Nanobody design against an Actinomycetes hemerythrin-like domain-containing protein

The target is a hemerythrin-like domain-containing protein from Actinomycetes, or possibly one domain of it, and the binder is a nanobody of 118 residues.

Target sequence: MSPTQDVVEMILEDHRTMEDLLRLMRSTEADRQSALHDFAHLMIAHGEAERASVHPVLISFEDVDTVEHIENAHQEAVKVLLALLQVEEIGSAEWDWRLQQLASVTARHTDEEERTLVNRVRESLSRPCREELGVGYARTEADLLTARCGSVANVHRIVHAAAPVC

Starting design: QVQLVESGGGLVQAGGSLRLSCAASRSFSIFFRMGWYRQAPGKQRELVADIFRLALPNYADSVKGRFTIARDNAKNTAYLQMNSLKPEDTAVYYCNAESLSSGDNSLWGQGTQVTVSS

Predicted structure:
Amino acid sequence: MSPTQDVVEMILEDHRTMEDLLRLMRSTEADRQSALHDFAHLMIAHGEAERASVHPVLISFEDVDTVEHIENAHQEAVKVLLALLQVEEIGSAEWDWRLQQLASVTARHTDEEERTLVNRVRESLSRPCREELGVGYARTEADLLTARCGSVANVHRIVHAAAPVC
Amino acid sequence: QVQLVESGGGLVQAGGSLRLSCAASRSFSIFFRMGWYRQAPGKQRELVADIFRLALPNYADSVKGRFTIARDNAKNTAYLQMNSLKPEDTAVYYCNAESLSSGDNSLWGQGTQVTVSS
Repeated sequence: MSPTQDVVEMILEDHRTMEDLLRLMRSTEADRQSALHDFAHLMIAHGEAERASVHPVLISFEDVDTVEHIENAHQEAVKVLLALLQVEEIGSAEWDWRLQQLASVTARHTDEEERTLVNRVRESLSRPCREELGVGYARTEADLLTARCGSVANVHRIVHAAAPVC
Repeated sequence: QVQLVESGGGLVQAGGSLRLSCAASRSFSIFFRMGWYRQAPGKQRELVADIFRLALPNYADSVKGRFTIARDNAKNTAYLQMNSLKPEDTAVYYCNAESLSSGDNSLWGQGTQVTVSS
């Protein structure tokens, strides 16, 4: 496949990668801690890239309720992520239970985004417009991943902040 | 446990094309960056191209416009399309893949020889 600039393809790839990481977190043959680390970073970076590059477009279509719902669902997912990150023993009963909760909330959130946000962008924007969004999306995501946006400390800060500082 | 396997190297005349492939032997890791390095005899290994996820390709100046990197993340596979090959492109080409975990989970392939005759 050639490199893509289409923001729709990037969002879908992030969702598939999150699903793969969740599967690795369940696998006794995988490095489950590394999979959780990568999932945390991707989930935070993905959410911020959408907020920066995609949500303003939906607001311009007067889809404010959709944006609010998606942002709220993301915050719920981040709270569940933090609860899992704080479990001391990987693979314990508590860890496995928290992982199931994270998988459930993530699947619901990504499925909803695909049915609402992704479909609206695909239907309402030409490919060149989606590609312009994609450049910004990819830059934001890469910068945040490089900055280690998914550290336990930063996820904790996000969950407990009254307002985002970034 | 996870190994990178390169393929597609060989001998080609100047002006020709080759397509390198690099696949993970097992899908137990997610790689956020994949790329290609090369090393000619007596020279240091140099970056040829890499790509972050499906976007932000980066190329060495010596190959811009001639080489194209691509990925299929579902298969943990990267491709390097090499066009307008020159004798200076002769080298062993190595695949590299990195995950975000620890920042140090870097894997290398064994390399594939590319030889461009004049």

Residues are numbered sequentially along each chain, without an antibody numbering scheme. Every structure here, and every gain or loss, is a computed estimate rather than a measurement.

The starting design lies across a mostly helical surface. In CDR2, Phe52 rests on target Ala142 and Leu145, Leu56 lies against target Ala138 and Arg139, and Arg53 forms salt bridges with target Glu13 and Asp14. Binder Ile51, Leu54 and Pro57 meet the target's N-terminal loop. In CDR1, Ile30 and Phe32 cover target leucines, including Leu21 and Leu42. In CDR3, Leu100 and Ser101 meet target Asp38. Each candidate alters the running best, initially this design, and is compared with it.

1. Changing phenylalanine 52 to arginine and serine 101 to glycine is predicted to weaken binding. Arg52 only grazes target Ala142 and Thr146, where the ring had a nonpolar seat, and Gly101 gives up the hydrogen bonds to target Asp38. The binder shifts, and its Arg53 loses the salt bridge to target Glu13. Either change could be responsible, and neither is kept.

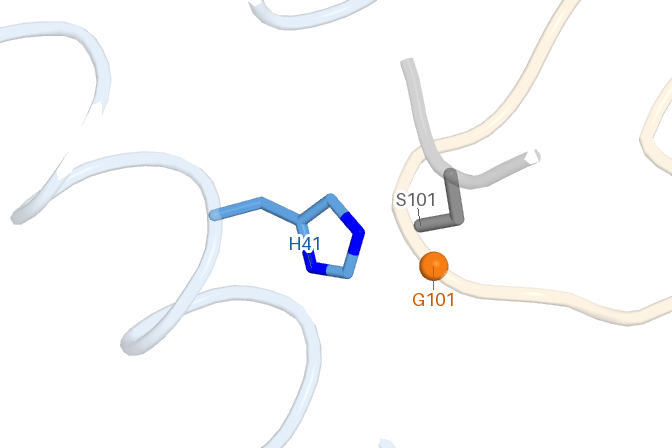
Serine 101 to glycine near target His41, with the old side chain gray, the new one orange and target residues blue, as in all the close-ups. These views use one predicted model apiece and draw its polar contacts as dashes; the discussion ignores those that don't recur across predictions.

2. With leucine 100 to asparagine and serine 101 to glycine, predicted affinity is much lower. The original pair touches target Asp38, Leu145 and Arg148, but the candidate cannot be placed reliably, so its contacts are unknown. Removing a nonpolar side chain and a hydroxyl together may leave CDR3 with too little grip. The starting design remains the running best.

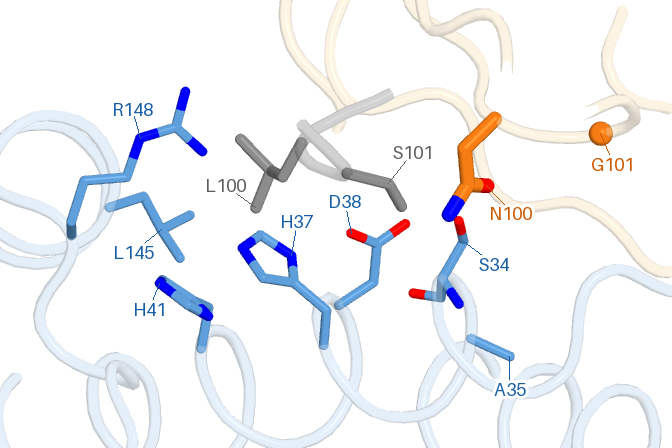
Leucine 100 to asparagine and serine 101 to glycine, overlaid on the earlier pose near target Asp38, Leu145 and Arg148.

3. Changing isoleucine 51 to methionine and serine 101 to valine is predicted to strengthen binding. Val101 trades the hydrogen bonds to target Asp38 for packing against target His41 and Arg148, while Met51 loses the contact with target Pro3. The pose moves, bringing binder Arg53 against target Met10 and binder Leu54 against target Gln5. A small nonpolar group plausibly suits the histidine ring and the arginine's carbon chain, although neither change is tested alone. Both are carried forward in the new running best.

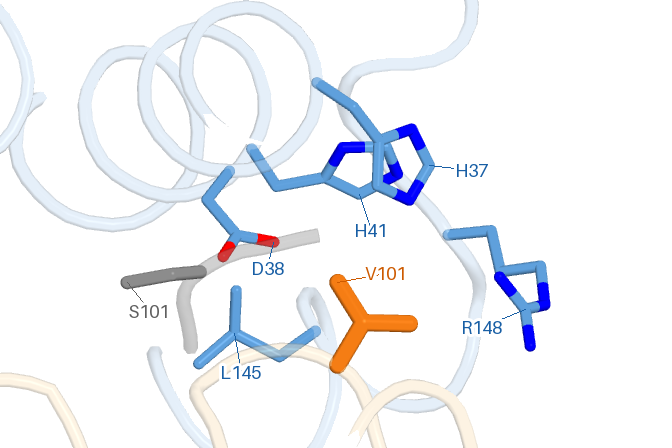
Serine 101 to valine, shown in the new pose among target Asp38, His41 and Arg148.

4. The next candidate changes serine 29 to tyrosine, arginine 33 to methionine and phenylalanine 52 to serine, and the modelled interface deteriorates. Ser29 hydrogen-bonds to target Thr17 and Asp20, whereas Tyr29 merely brushes target Leu24. Met33 loses a faint contact, and Ser52 replaces none of the ring's packing on target Ala138, Glu141, Ala142 and Leu145. Serine is probably too small and polar for that patch. The changes are dropped.

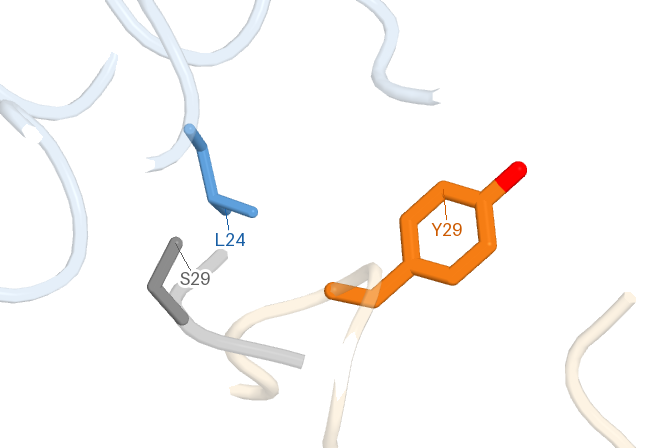
Serine 29 to tyrosine, shown in the new pose beside target Leu24.

5. Together, isoleucine 30 to valine and glutamate 98 to alanine are predicted to be very damaging. No dependable pose emerges, and the running best stands. Ile30 lies against target Thr17 and Leu21, and valine is one carbon smaller, while Glu98 has no stable target contact to lose. These contacts do not explain so large a decline.

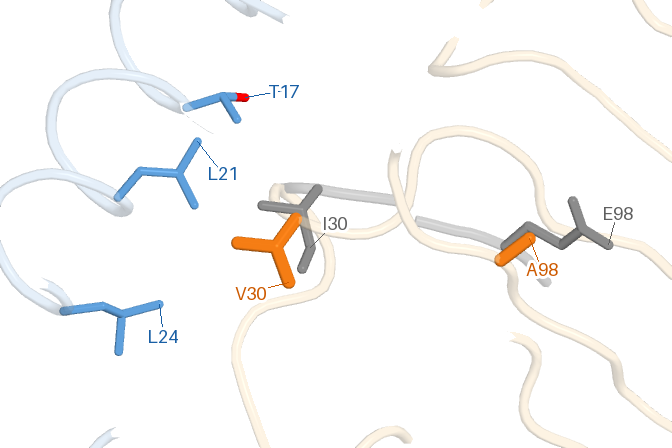
Isoleucine 30 to valine and glutamate 98 to alanine, with target Thr17, Leu21 and Leu24.

6. Predicted affinity is far lower after changing arginine 33 to serine and phenylalanine 52 to leucine. Arg33 only skims target Ala142 and Thr146, but Phe52 covers the target helix from Ala138 to Leu145. Leucine is also nonpolar, so the ring's broad, flat shape may matter. With two changes and an uncertain pose, that inference is tentative. Neither change is retained.

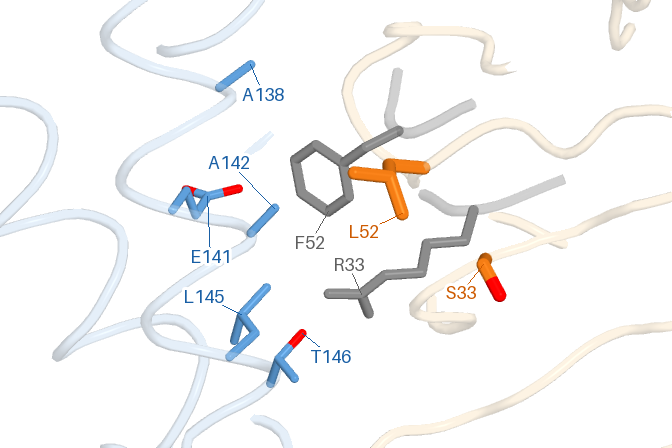
Phenylalanine 52 to leucine and arginine 33 to serine, with target Ala138, Ala142, Leu145 and Thr146.

7. A candidate combining arginine 33 to glutamine, leucine 100 to phenylalanine and aspartate 104 to threonine is predicted to weaken binding. Phe100 keeps the leucine's contacts with target Asp38 and Leu42 and adds target His41 and Leu145. However, Thr104 loses the aspartate's hydrogen bond to target His37 and salt bridge with target Arg148, and Gln33 makes no lasting contact. The polar losses may outweigh the extra packing, and the candidate is set aside.

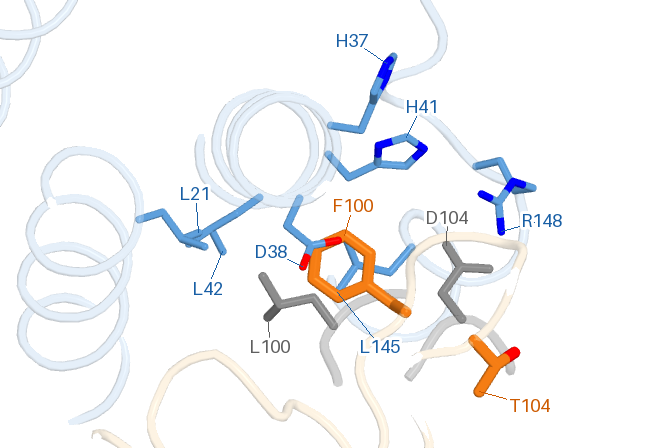
Leucine 100 to phenylalanine and aspartate 104 to threonine, with target His37, Asp38, His41, Leu42, Leu145 and Arg148.

8. On changing arginine 53 to threonine and leucine 100 to methionine, the modelled interface deteriorates sharply. In the running best, Arg53 forms salt bridges with target Glu13, Asp14 and Glu141, which a short, neutral threonine cannot do. That is a likely cause, but the candidate has no trustworthy pose, and Met100 may also disturb packing on target Asp38 and Leu42. Both changes are discarded.

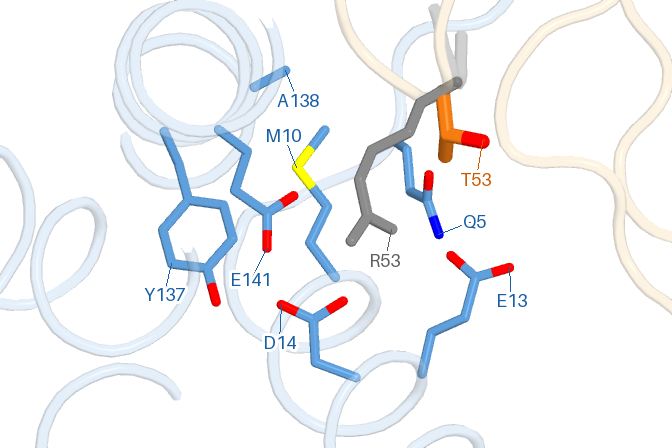
Arginine 53 to threonine, overlaid on the earlier pose near target Met10, Glu13, Asp14 and Glu141.

9. Serine 29 to histidine, arginine 53 to threonine and leucine 56 to phenylalanine are jointly predicted to weaken binding greatly. The binder's placement is unresolved. It again lacks the charge facing the target's acidic cluster, as well as the serine that bonds to target Asp20, and a ring may fit less well than leucine against target Ala138 and Arg139. The running best is unchanged.

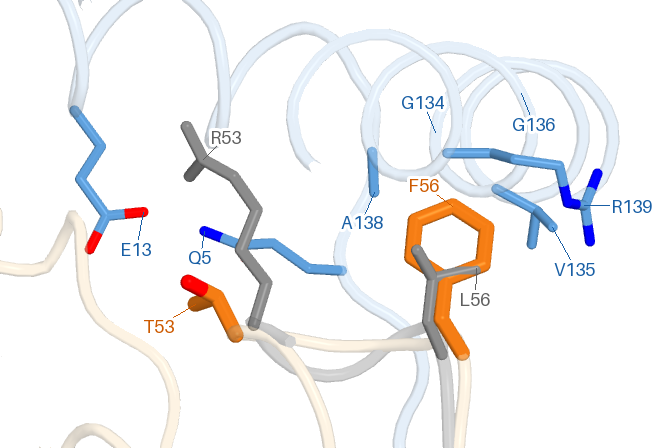
Arginine 53 to threonine and leucine 56 to phenylalanine, overlaid on the earlier pose near target Glu13, Ala138 and Arg139.

10. Changing phenylalanine 52 to threonine and valine 101 to isoleucine gives a much lower predicted affinity. Thr52 has no steady hold on the helix that the ring covered. In a shifted pose, Ile101 meets target Ser34 in place of His41 and Arg148. Binder Leu54 gains contacts with target Met10, Tyr137 and Ala138, but these apparently do not compensate, and the candidate is dropped.

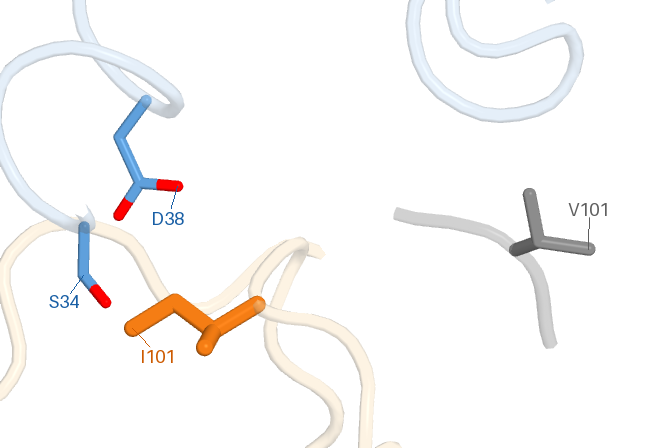
Valine 101 to isoleucine, shown in the new pose with target Ser34 and Asp38.

11. The pairing of phenylalanine 32 to arginine with phenylalanine 52 to isoleucine is predicted to be highly damaging. Phe32 rests on target Leu42, a nonpolar neighbour unlikely to favor a charge, and a branched isoleucine may not reproduce the fit of Phe52 around target Ala142. There is no reliable pose in which to check either idea, and neither change is kept.

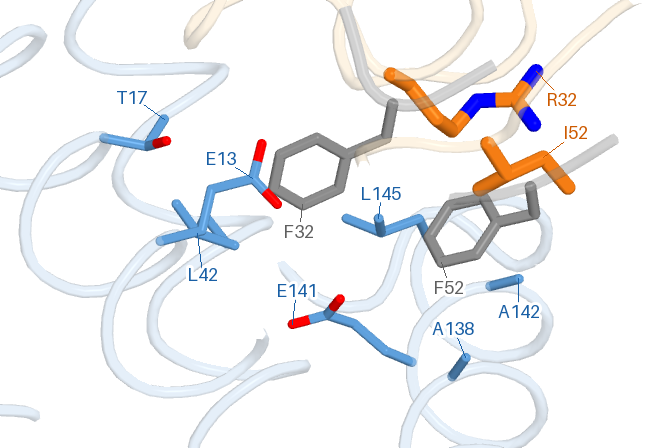
Phenylalanine 32 to arginine and phenylalanine 52 to isoleucine, with target Leu42, Ala138, Ala142 and Leu145.

12. With phenylalanine 52 to arginine and valine 101 to tyrosine, the modelled interface deteriorates severely. The new contacts cannot be assigned. Arg52 would bring charge to a largely nonpolar patch, and Tyr101 may be too bulky for the valine's place by target His41 and Arg148. The running best stays as it is.

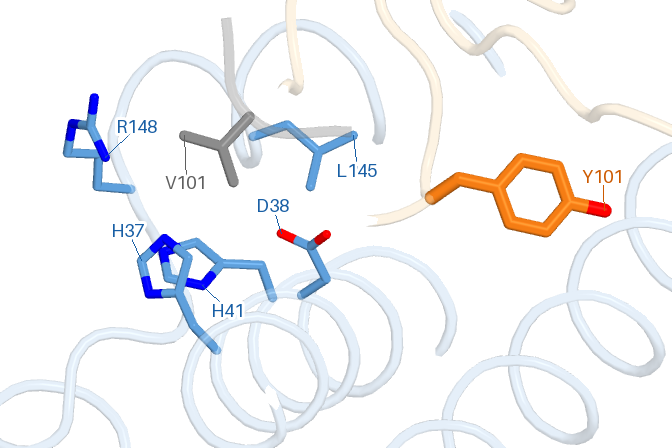
Valine 101 to tyrosine, overlaid on the earlier pose near target His37, His41 and Arg148.

13. Predicted affinity is far lower for arginine 53 to lysine combined with leucine 100 to arginine. Lysine keeps the charge but lacks the broad guanidinium group that may let Arg53 span target Glu13, Asp14 and Glu141. Arg100 could pair with target Asp38, but would also sit by nonpolar target Leu42. No convincing pose is found, either change may be at fault, and both are dropped.

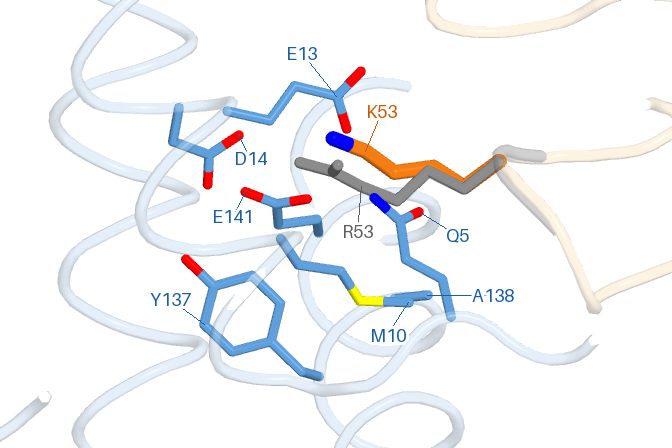
Arginine 53 to lysine, overlaid on the earlier pose near target Glu13, Asp14 and Glu141.

14. This candidate changes phenylalanine 28 to leucine, isoleucine 30 to valine and glutamate 98 to alanine, and the modelled interface improves. The pose shifts: Val30 touches target Glu13 and Thr17, leaving target Leu21, and binder Phe31 settles on target Leu21, Asp38 and Leu42. Binder Phe52 gives up target Glu141 and Leu145. Only Leu28 distinguishes this design from candidate 5, so it makes the difference in this background. Neither residue at position 28 holds a steady target contact in this comparison, which suggests an indirect effect, perhaps on the shape of CDR1. All three changes enter the running best.

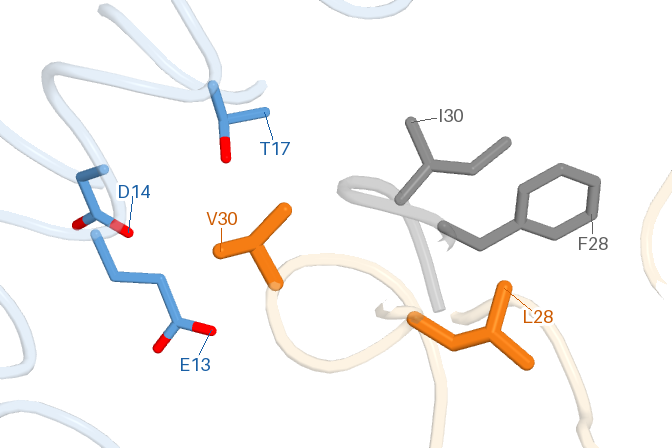
Isoleucine 30 to valine and phenylalanine 28 to leucine, shown in the new pose with target Glu13, Asp14 and Thr17.

15. Changing phenylalanine 52 to valine, leucine 54 to glutamine and alanine 55 to tyrosine is predicted to weaken binding greatly. Tyr55 lies against target Met10 and Ala138, which alanine hardly reached. But Val52 only brushes the helix, Gln54 loses the backbone hydrogen bond to target Gln5, and in the altered pose binder Phe31 leaves target Leu21, Asp38 and Leu42. The local gain seems too small to offset these losses, and the changes are not kept.

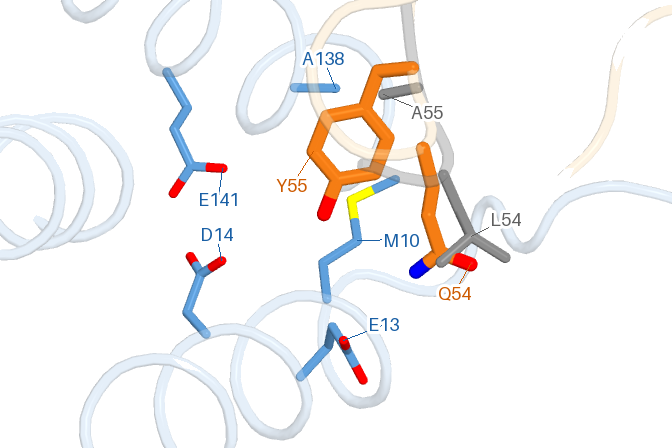
Alanine 55 to tyrosine and leucine 54 to glutamine, shown in the new pose near target Met10, Glu13 and Ala138.

Candidate 14 is the best design overall, with a confidently modelled interface and much higher predicted affinity than the start. It carries phenylalanine 28 to leucine, isoleucine 30 to valine, isoleucine 51 to methionine, glutamate 98 to alanine and serine 101 to valine.

Final design: QVQLVESGGGLVQAGGSLRLSCAASRSLSVFFRMGWYRQAPGKQRELVADMFRLALPNYADSVKGRFTIARDNAKNTAYLQMNSLKPEDTAVYYCNAASLVSGDNSLWGQGTQVTVSS

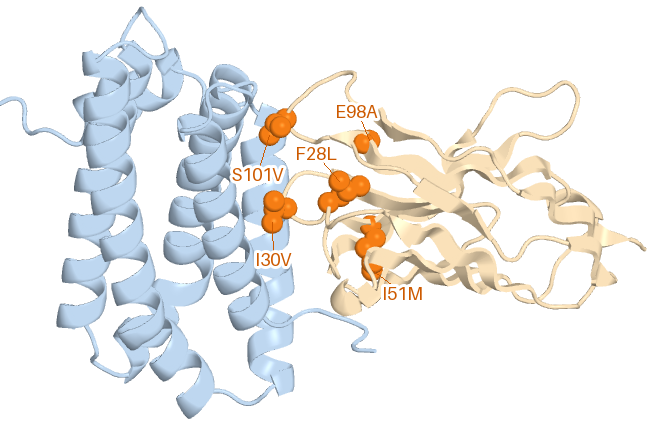
The whole final complex, with the target pale blue, the binder pale orange and the side chains that differ from the start as orange spheres.

Against this target, the predictions favor a CDR2 with arginine at 53, facing target Glu13, Asp14 and Glu141, and phenylalanine at 52, lying over target Ala138 and Ala142. Beside them, binder Leu54 pairs its backbone with target Gln5, and binder Leu56 covers target Ala138 and Arg139.

The other loops contribute mostly nonpolar side chains. In CDR1, the favored design sets Phe31 on target Leu21, Leu42 and Leu145, with a small valine at 30 and a hydrogen bond from Ser29 to target Glu13. In CDR3, it places Leu100 on target Ala142 and Leu145, and a compact Val101 by target His37 and His41.

The predictions argue against replacing binder Phe52, Arg53 or Leu100, even with similar residues, and against using Val30 with Ala98 unless Leu28 accompanies them. Because the changes come in groups, the advice for any single position is an inference. Overall, the predictions favor keeping the salt bridges and central packing over adding bulk for a new local contact.